# Substitutions in a minibinder against NusG

The target was transcription termination/antitermination protein NusG from an unclassified Adlercreutzia.

Target sequence: MPRWYVIQVGAGRDDIVLERVRRRAAELAEAGEVAPQALARVFSPRYETQAKVKGEYRLVRRRLTPGYLVAASSRPQDLERVCRTAGEFARLLRNEEGFTPLSDDEAAWMAAFTKEGRRAVPMSTAVKEGDEVVVTEGPLLGCAFPVKRIDRHRSTAWLEVTICGRAKEVPVGLRVVARRDGDRRSDS

Starting binder sequence: MPRISVEEMRRLFSAATDLYLRVEAAADDDDDDGEFGDLSDEAREAIRERFLAFGERSQEFLQAARAQ

Predicted structure:
């Protein structure tokens, strides 16, 4: 069963390094030095959100984890070899015990949003109930990660995740809507 | 049936890899306006799985040929 790994790259070089890592994996697979699976599961994850473009809101994709790529692999040694020899800064994150996979909760969330080939976390929907925001649909429903803050003007929630023992905040799309007809909160 | 050489199998794998990498690059593009930008996520996943299966068979073939 493949596990999810994280590759650190230079900030702002995500797309360049992704291409180099994929090309290097292809070269090594062609030479028979890594399995072809080293090619297929490296990407720069995105999230979907709404942005105002020419006065209209439309769905856009933004980078979920700037400076990091993700990889699903059952062969982390192959992945490390690819990263080490790519000719760009690309470091498969590790600790003293070896390459550190994502936690079970992080891996489950990653697997859920990549279902059927997705590479972008879809927007979630929430309703406002008094001073609280309650998620009703989407990847944030039942999500194990704490929501640290919400920016309603940018349709974004910020989650806390852990990458190799360090807390990081990642954005996801969140639309807050008015309460539906018949969902009236009772004062009594 | 013609037998395929090691060199020919490597060339075919390289050609398939180039095509696959172009499909993957289109999946990563924020604007999705390239040749493969209109593929659904499901279609891209199917292409990925076919490419991986070809790669595994190619490497099994090469290992079997070397075991002679």
């Amino acid at each position: 069963m493949p596990r999810w790994y994280v590759i650190q790259v230079g900030a702002g070089r995500d797309d360049i390094v992704l291409e180099r890592v994929r090309r290097r994996a292809a070269e090594l697979a062609e030479a028979g030095e890594v399995a072809p699976q080293a090619l297929a599961r490296v990407f720069s994850p995105r999230y979907e959100t709404q942005a105002k473009v020419k006065g209209e809101y439309r769905l856009v994709r933004r980078r979920l984890t700037p400076g990091y790529l993700v990889a699903a692999s059952s062969r982390p040694q192959d992945l490390e070899r690819v990263c080490r020899t790519a000719g760009e800064f690309a470091r498969l994150l590790r600790n003293e015990e070896g390459f550190t996979p994502l936690s079970d909760d992080e891996a489950a969330w990653m697997a859920a949003f990549t279902k059927e080939g997705r590479r972008a976390v879809p927007m979630s929907t929430a309703v406002k109930e008094g001073d609280e925001v309650v998620v009703t649909e989407g990847p944030l429903l039942g999500c194990a990660f704490p929501v640290k803050r919400i920016d309603r003007h940018r349709s974004t929630a910020w989650l806390e995740v852990t990458i190799c023992g360090r807390a990081k905040e990642v954005p996801v799309g969140l639309r807050v809507v008015a309460r539906r007809d018949g969902d009236r909160r009772s004062d009594s | 049936m013609p037998r395929i050489s090691v060199e020919e199998m490597r060339r075919l794998f390289s050609a398939a890899t180039d095509l696959y990498l172009r499909v993957e690059a289109a999946a990563d593009d924020d604007d999705d306006d390239g040749e493969f930008g209109d593929l659904s996520d499901e279609a891209r996943e199917a292409i990925r799985e076919r490419f991986l299966a070809f790669g595994e068979r190619s490497q099994e073939f090469l290992q079997a040929a070397r075991a002679q």

Every structure and outcome here reflects a computational prediction of the interface, not a laboratory measurement.

## Design 1: Phe51→Tyr

Phe51, in the binder's second helix, rested against target Leu39. Replacing it with tyrosine was predicted to be beneficial, and this design became the parent, the best so far and the basis for further substitutions. The ring still met Leu39, while binder Arg10 lost a hydrogen bond to the backbone of target Glu30. These contacts did not explain the gain.

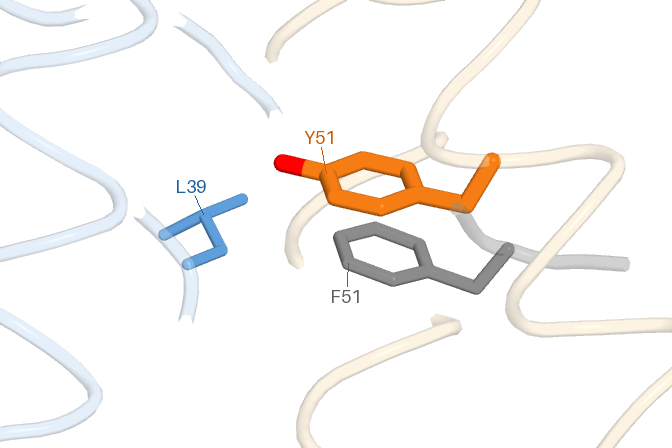
Phe51→Tyr beside target Leu39, with the old side chain gray, the new one orange and the target residue blue. Dashes in these pictures mark polar contacts in a single prediction; a bond that most other predictions lack is treated as absent in the text.

## Design 2: Phe13→Leu

In the binder's first helix, Phe13 lay against target Ala29 and Glu30. With leucine there, the design ranked worse than the parent and was dropped. It could not be placed reliably on the target, perhaps because leucine covered this patch less well than a broad ring.

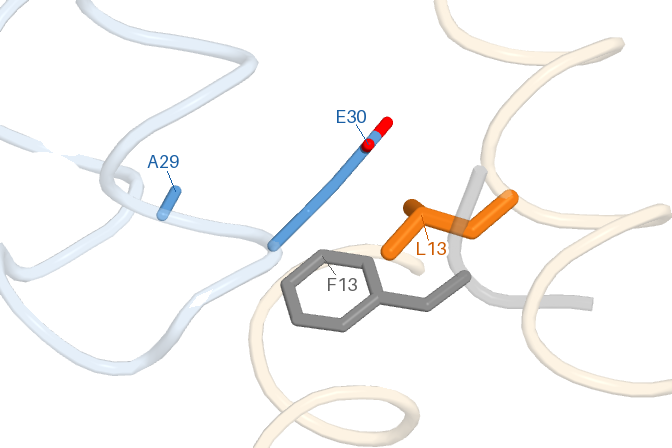
Phe13→Leu with target Ala29 and Glu30.

## Design 3: Asp18→Glu, Glu24→His and Gly55→Ala

Binder Glu24 formed salt bridges with target Arg22 and Arg119, whereas Asp18 and Gly55 only grazed target Arg23 and Pro36, respectively. Changing all three was predicted to be deleterious, so the parent stayed. The binding position became uncertain. Removing the negative charge between the arginines was a plausible cause, though not isolated here.

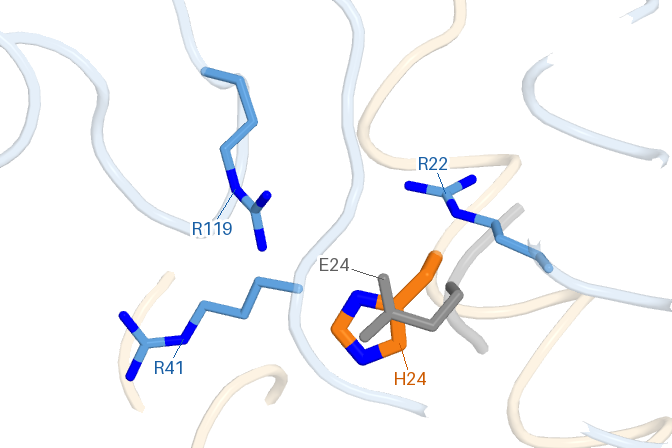
Glu24→His with target Arg22, Arg41 and Arg119.

## Design 4: Phe13→Leu, Asp18→Glu and Glu24→His

This combination altered the binder's ring on target Ala29 and Glu30, its light contact with Arg23, and its acid bridging Arg22 and Arg119. The design was expected to be a far weaker binder and was discarded. No dependable arrangement emerged, possibly because both ends of the first helix's contact surface were disturbed together.

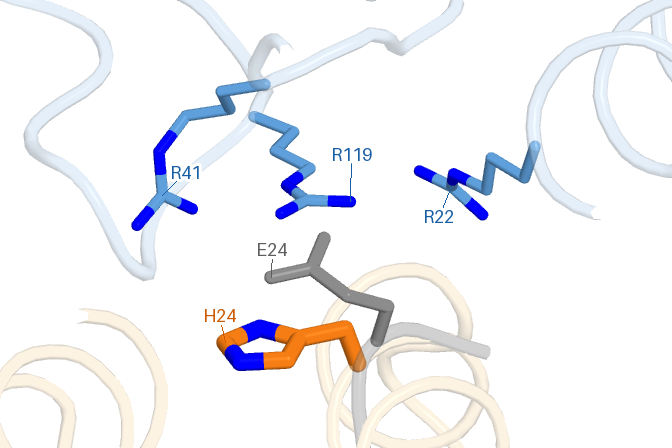
Glu24→His overlaid on the parent's pose, with target Arg22, Arg41 and Arg119.

## Design 5: Phe13→Trp, Glu24→Tyr and Glu45→Asp

In the parent, Phe13 covered target Ala29 and Glu30, Glu24 paired with target Arg22 and Arg119, and Glu45 paired with target Arg41. The triple substitution ranked worse and was not kept.

Trp13 preserved the old ring's contacts. Tyr24 leaned on target Arg22 and hydrogen-bonded to the backbone of target Ala40 and Val42, while the shorter Asp45 switched to target Arg118. The new interactions may not have repaid the lost salt bridges, but no single substitution could be blamed.

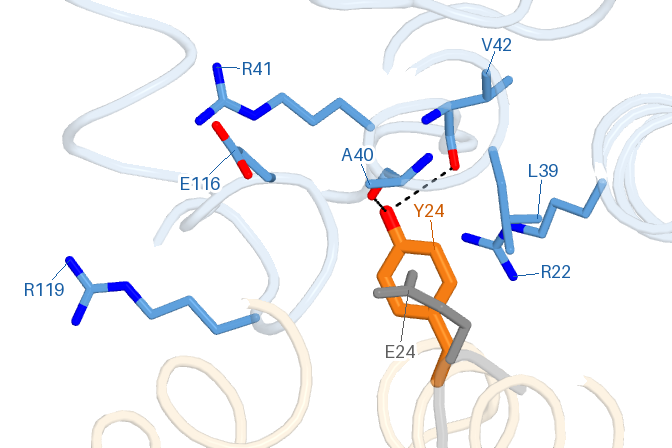
Glu24→Tyr among target residues including Arg22, Ala40, Val42 and Arg119.

## Design 6: Arg44→Ser and Glu56→Tyr

Binder Arg44, in the second helix, hydrogen-bonded to the backbone of target Gly117 and sat near the like-charged Arg119. Binder Glu56 brushed target Pro36 and Gln37. Substituting both was predicted to be severely damaging, and the parent remained. The complex was poorly defined. Serine may have been too short to reach Gly117, or tyrosine too bulky for its site.

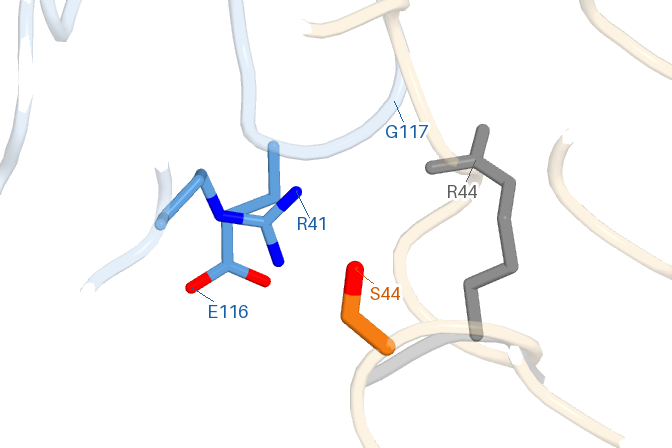
Arg44→Ser overlaid on the parent's pose, with target Arg41, Glu116 and Gly117.

## Design 7: Ser14→Asn and Thr17→Tyr

Binder Ser14 lightly contacted target Glu30, while binder Thr17 hydrogen-bonded to that glutamate and sat against target Ala26. With both enlarged, the design ranked far worse and was set aside. It had no reliable placement, perhaps because tyrosine could not fit where a small threonine had met the target helix.

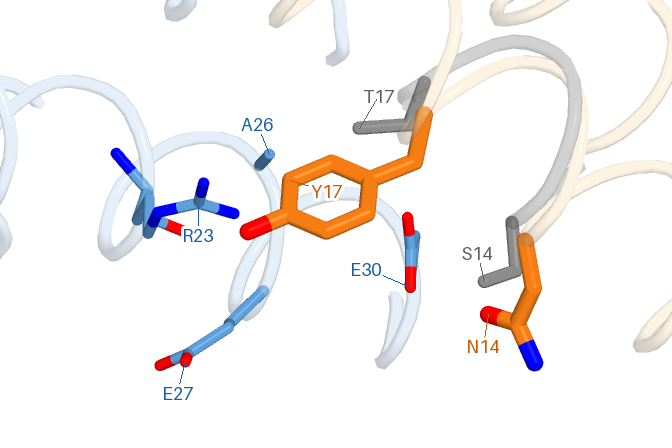
Thr17→Tyr and Ser14→Asn overlaid on the parent's pose, with target Arg23, Ala26, Glu27 and Glu30.

## Design 8: Asp28→Ala, Glu56→Gly and Gln59→Asn

Binder Asp28 formed salt bridges with target Arg22 and Arg119, and binder Glu56 skimmed target Pro36 and Gln37. Binder Gln59 touched Pro36 and hydrogen-bonded to the target backbone at Ala29 and Val34. Together the substitutions were predicted to be strongly deleterious and were rejected.

No clear binding mode remained. Any of them could have contributed, since alanine removes a charge, glycine tends to destabilize helices, and asparagine has less reach than glutamine.

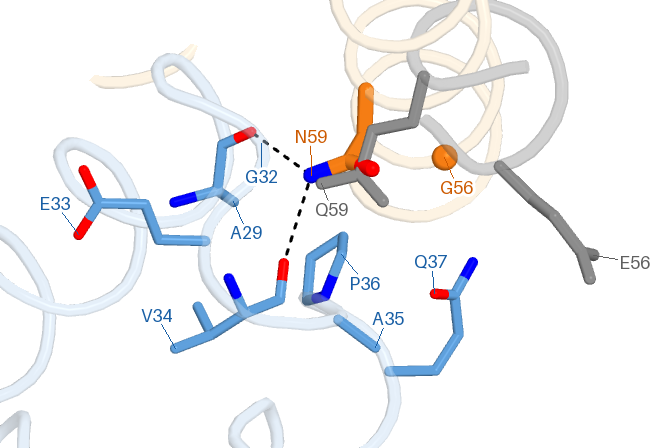
Gln59→Asn and Glu56→Gly near target residues including Ala29, Val34, Pro36 and Gln37.

## Design 9: Glu24→Asn and Asp28→Ala

Both of these binder acids paired with target Arg22 and Arg119. With neutral replacements, the design was expected to be a much weaker binder, leaving the parent in place. Its position on the target was unresolved, suggesting that the arginines needed negative charge opposite them.

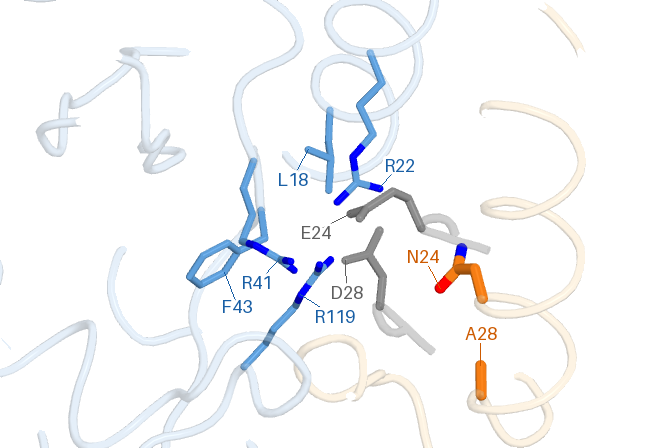
Glu24→Asn and Asp28→Ala overlaid on the parent's pose, near target residues including Arg22 and Arg119.

## Design 10: Asp41→Glu

Asp41, early in the binder's second helix, lay against target Gly117. Lengthening it to glutamate was predicted to be neutral, and it was not carried forward. Glu41 kept that contact and added a salt bridge to target Arg118. Binder Arg10 regained its hydrogen bond to target Glu30, but binder Asp30 lost a salt bridge to target Arg46. The gains and the loss may have canceled.

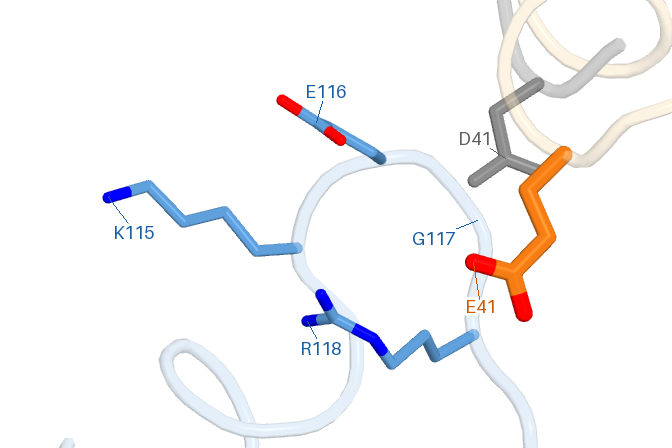
Asp41→Glu with target Lys115, Glu116, Gly117 and Arg118.

## Design 11: Asp18→Glu, Gly37→Ala and Gly55→Ala

Binder Asp18 and Gly55 only just reached target Arg23 and Pro36, respectively, and Gly37, in the binder's loop, had no lasting target contact. This set was predicted to be advantageous and became the new parent.

Glu18 now formed a salt bridge with Arg23, and Ala55 settled against Pro36. Ala37 still had no steady partner, and binder Thr17 lost its contact with target Ala26. Glutamate's reach and alanine's helix-favoring methyl group probably helped, though the credit could not be divided. Both had also appeared in design 3, which pointed to His24 as the likely problem there.

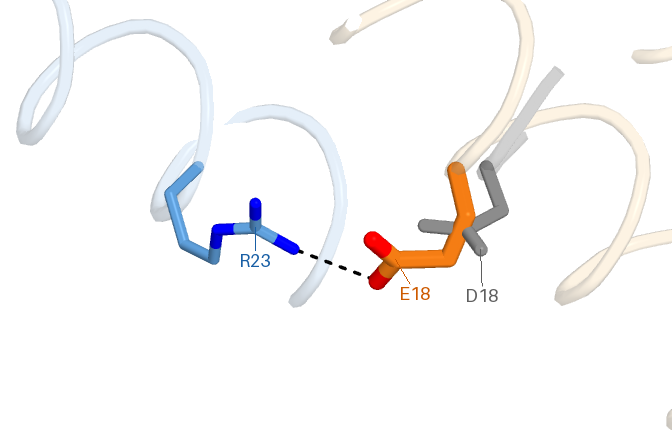
Asp18→Glu with target Arg23.

## Design 12: Tyr20→Ile and Ala46→Arg

Binder Tyr20, in the first helix, hydrogen-bonded to the backbone of target Ala40, while binder Ala46, in the second, made no consistent target contact. The double substitution ranked far better and took over as parent.

Ile20 gave up the hydrogen bond and nestled against target Leu39, which binder Leu21 now reached too. Binder Thr17 returned to target Ala26, and binder Glu42 gained a backbone-to-backbone hydrogen bond with target Glu116. Closer hydrophobic packing apparently outweighed the loss of salt bridges from binder Asp28 and Asp30 to target Arg119 and Arg46, respectively. The binder's own Arg46 found no steady target partner, but an indirect contribution remained possible.

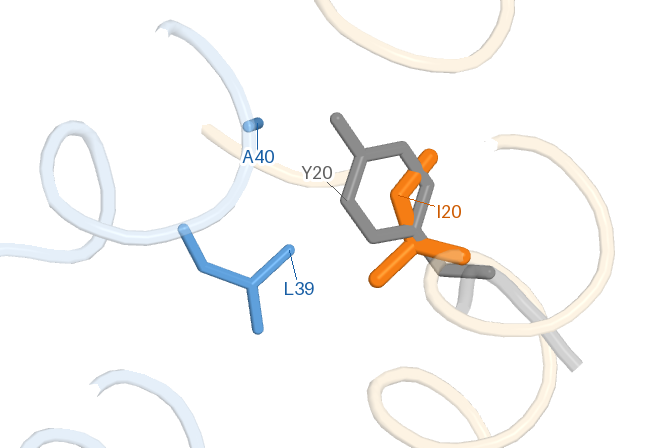
Tyr20→Ile with target Leu39 and Ala40.

## Design 13: Glu24→His

In the new parent, Glu24 still lay along target Arg22 and formed salt bridges with it and Arg119. Histidine alone was predicted to be highly damaging and was not adopted. The binder could no longer be positioned with confidence. This isolated the importance of Glu24, most likely because a largely neutral histidine cannot replace a carboxylate between arginines.

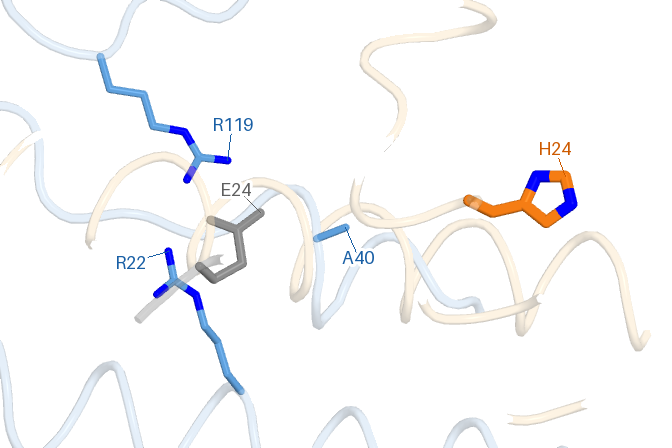
Glu24→His overlaid on the parent's pose, with target Arg22, Ala40 and Arg119.

## Design 14: Ser14→Ala, Asp30→Pro and Ala67→Arg

Binder Ser14 grazed target Glu30, Asp30 in the binder's loop grazed target Arg61, and binder Ala67 had no persistent contact. Changing these peripheral residues gave a design that ranked worse, so the parent stood.

Ala14 kept its faint contact, while neither Pro30 nor Arg67 steadily engaged the target. Binder Asp28 and Gln59 regained contacts with target Arg119 and Pro36, but binder Leu21 and Arg48 lost their packing with target Leu39 and Arg119. Proline may have reshaped the loop and shifted the helices, though the cause was unclear.

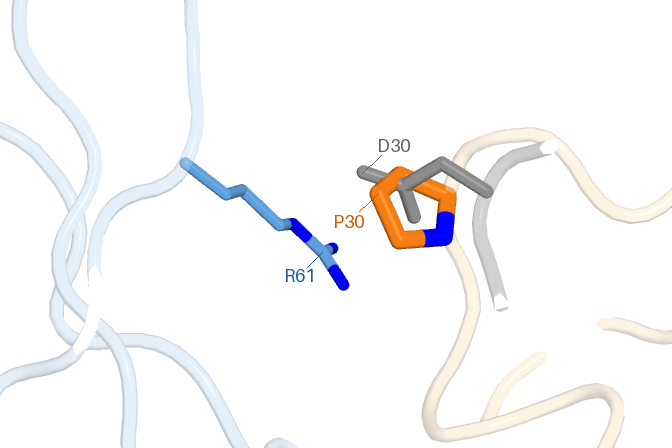
Asp30→Pro with target Arg61.

## Design 15: Phe13→Leu, Glu24→His and Ala25→Lys

Binder Phe13 covered target Ala29 and Glu30, and binder Glu24 bridged target Arg22 and Arg119. Binder Ala25 had no regular partner. The substituted design was expected to be a far weaker binder and was dropped. It lacked a credible placement, which His24 alone could have explained.

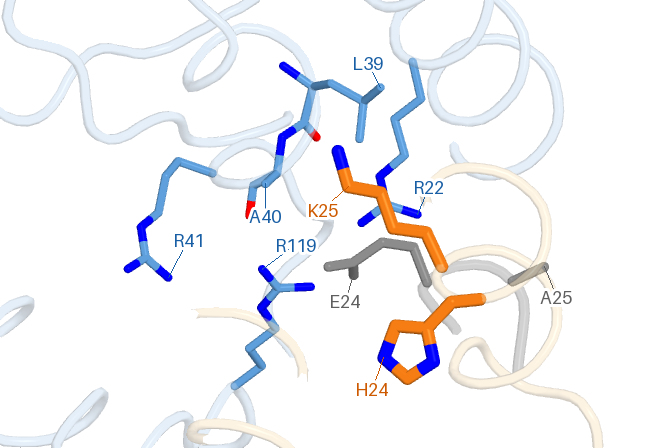
Glu24→His and Ala25→Lys overlaid on the parent's pose, near target residues including Arg22 and Arg119.

## Design 16: Val23→Ile and Glu24→His

Binder Val23 made no sustained target contact, unlike its neighbor Glu24, which paired with target Arg22 and Arg119. Replacing both ranked far worse, and neither substitution was retained. The binding mode was again uncertain, so a larger hydrophobic neighbor apparently could not offset the missing acid.

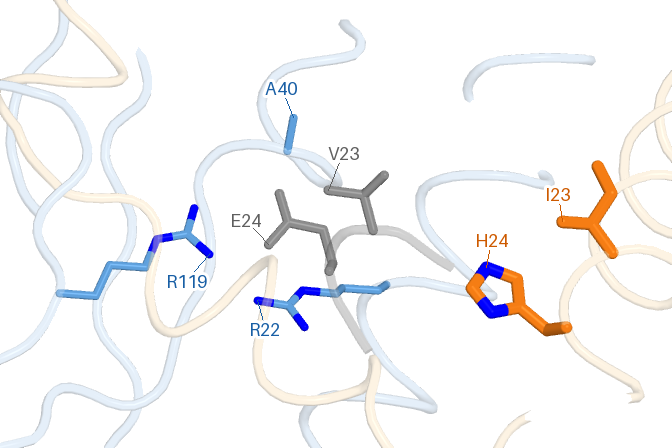
Glu24→His and Val23→Ile overlaid on the parent's pose, with target Arg22, Ala40 and Arg119.

## Design 17: Thr17→Leu and Glu24→His

Binder Thr17 touched target Ala26 and hydrogen-bonded to target Glu30, while binder Glu24 held target Arg22 and Arg119. The paired substitutions were predicted to be severely deleterious, leaving the parent unchanged. No trustworthy complex emerged. Leucine lacks threonine's hydroxyl, but its effect could not be separated from that of His24.

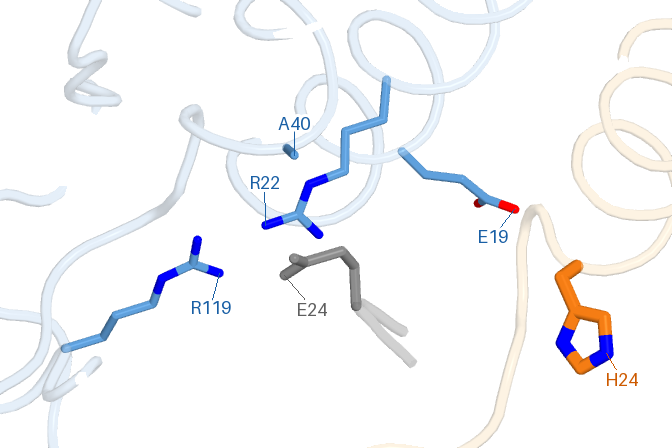
Glu24→His overlaid on the parent's pose, with target Glu19, Arg22, Ala40 and Arg119.

## Design 18: Phe13→Leu

The binder's ring against target Ala29 and Glu30 was again exchanged for leucine alone, now in the current parent. The design ranked worse and was not kept. Leu13 touched Glu30 but no longer Ala29, supporting the inference that this patch suited a broader side chain.

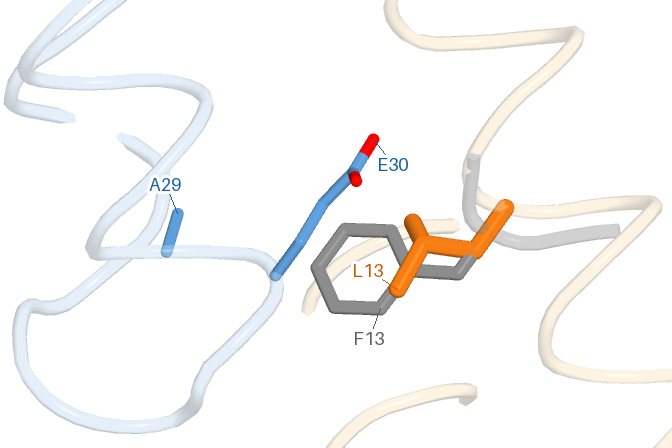
Phe13→Leu beside target Ala29 and Glu30.

## The final design and what the predictions favored

Design 12 was the best overall and ranked far better than the start, with a confidently predicted interface. It carried Asp18→Glu, Tyr20→Ile, Gly37→Ala, Ala46→Arg, Phe51→Tyr and Gly55→Ala.

Final binder sequence: MPRISVEEMRRLFSAATELILRVEAAADDDDDDGEFADLSDEARERIRERYLAFAERSQEFLQAARAQ

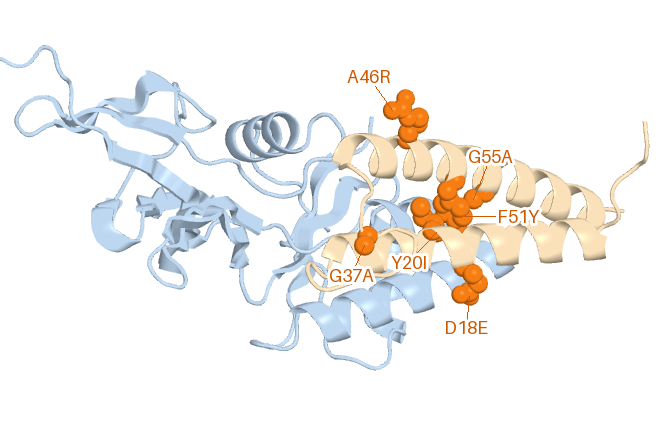
The final complex, with the target pale blue, the binder pale orange and side chains that differ from the start as orange spheres.

The predictions favored acidic side chains facing this target's arginines. Binder Glu24, between target Arg22 and Arg119, had the clearest support. Binder Glu18, Asp28 and Glu45 paired with target Arg23, Arg22 and Arg41, respectively, although an extra salt bridge from position 41 brought no net gain.

They also favored close nonpolar packing. On the binder, that meant an aromatic Phe13 over target Ala29 and Glu30, aliphatic Ile20 and Leu21 at target Leu39, and Leu52 and a small Ala55 at target Pro36. Tyrosine was preferred to phenylalanine at position 51. Binder Thr17 supplied a hydrogen bond to target Glu30, and binder Gln59 reached the target backbone at Ala29 and Val34.

The main things to avoid were removing the charge at binder position 24 and shrinking Phe13 to leucine. Bulky residues at 17 and shorter ones at 28, 44 or 59 also looked risky, though they were tested only alongside other substitutions.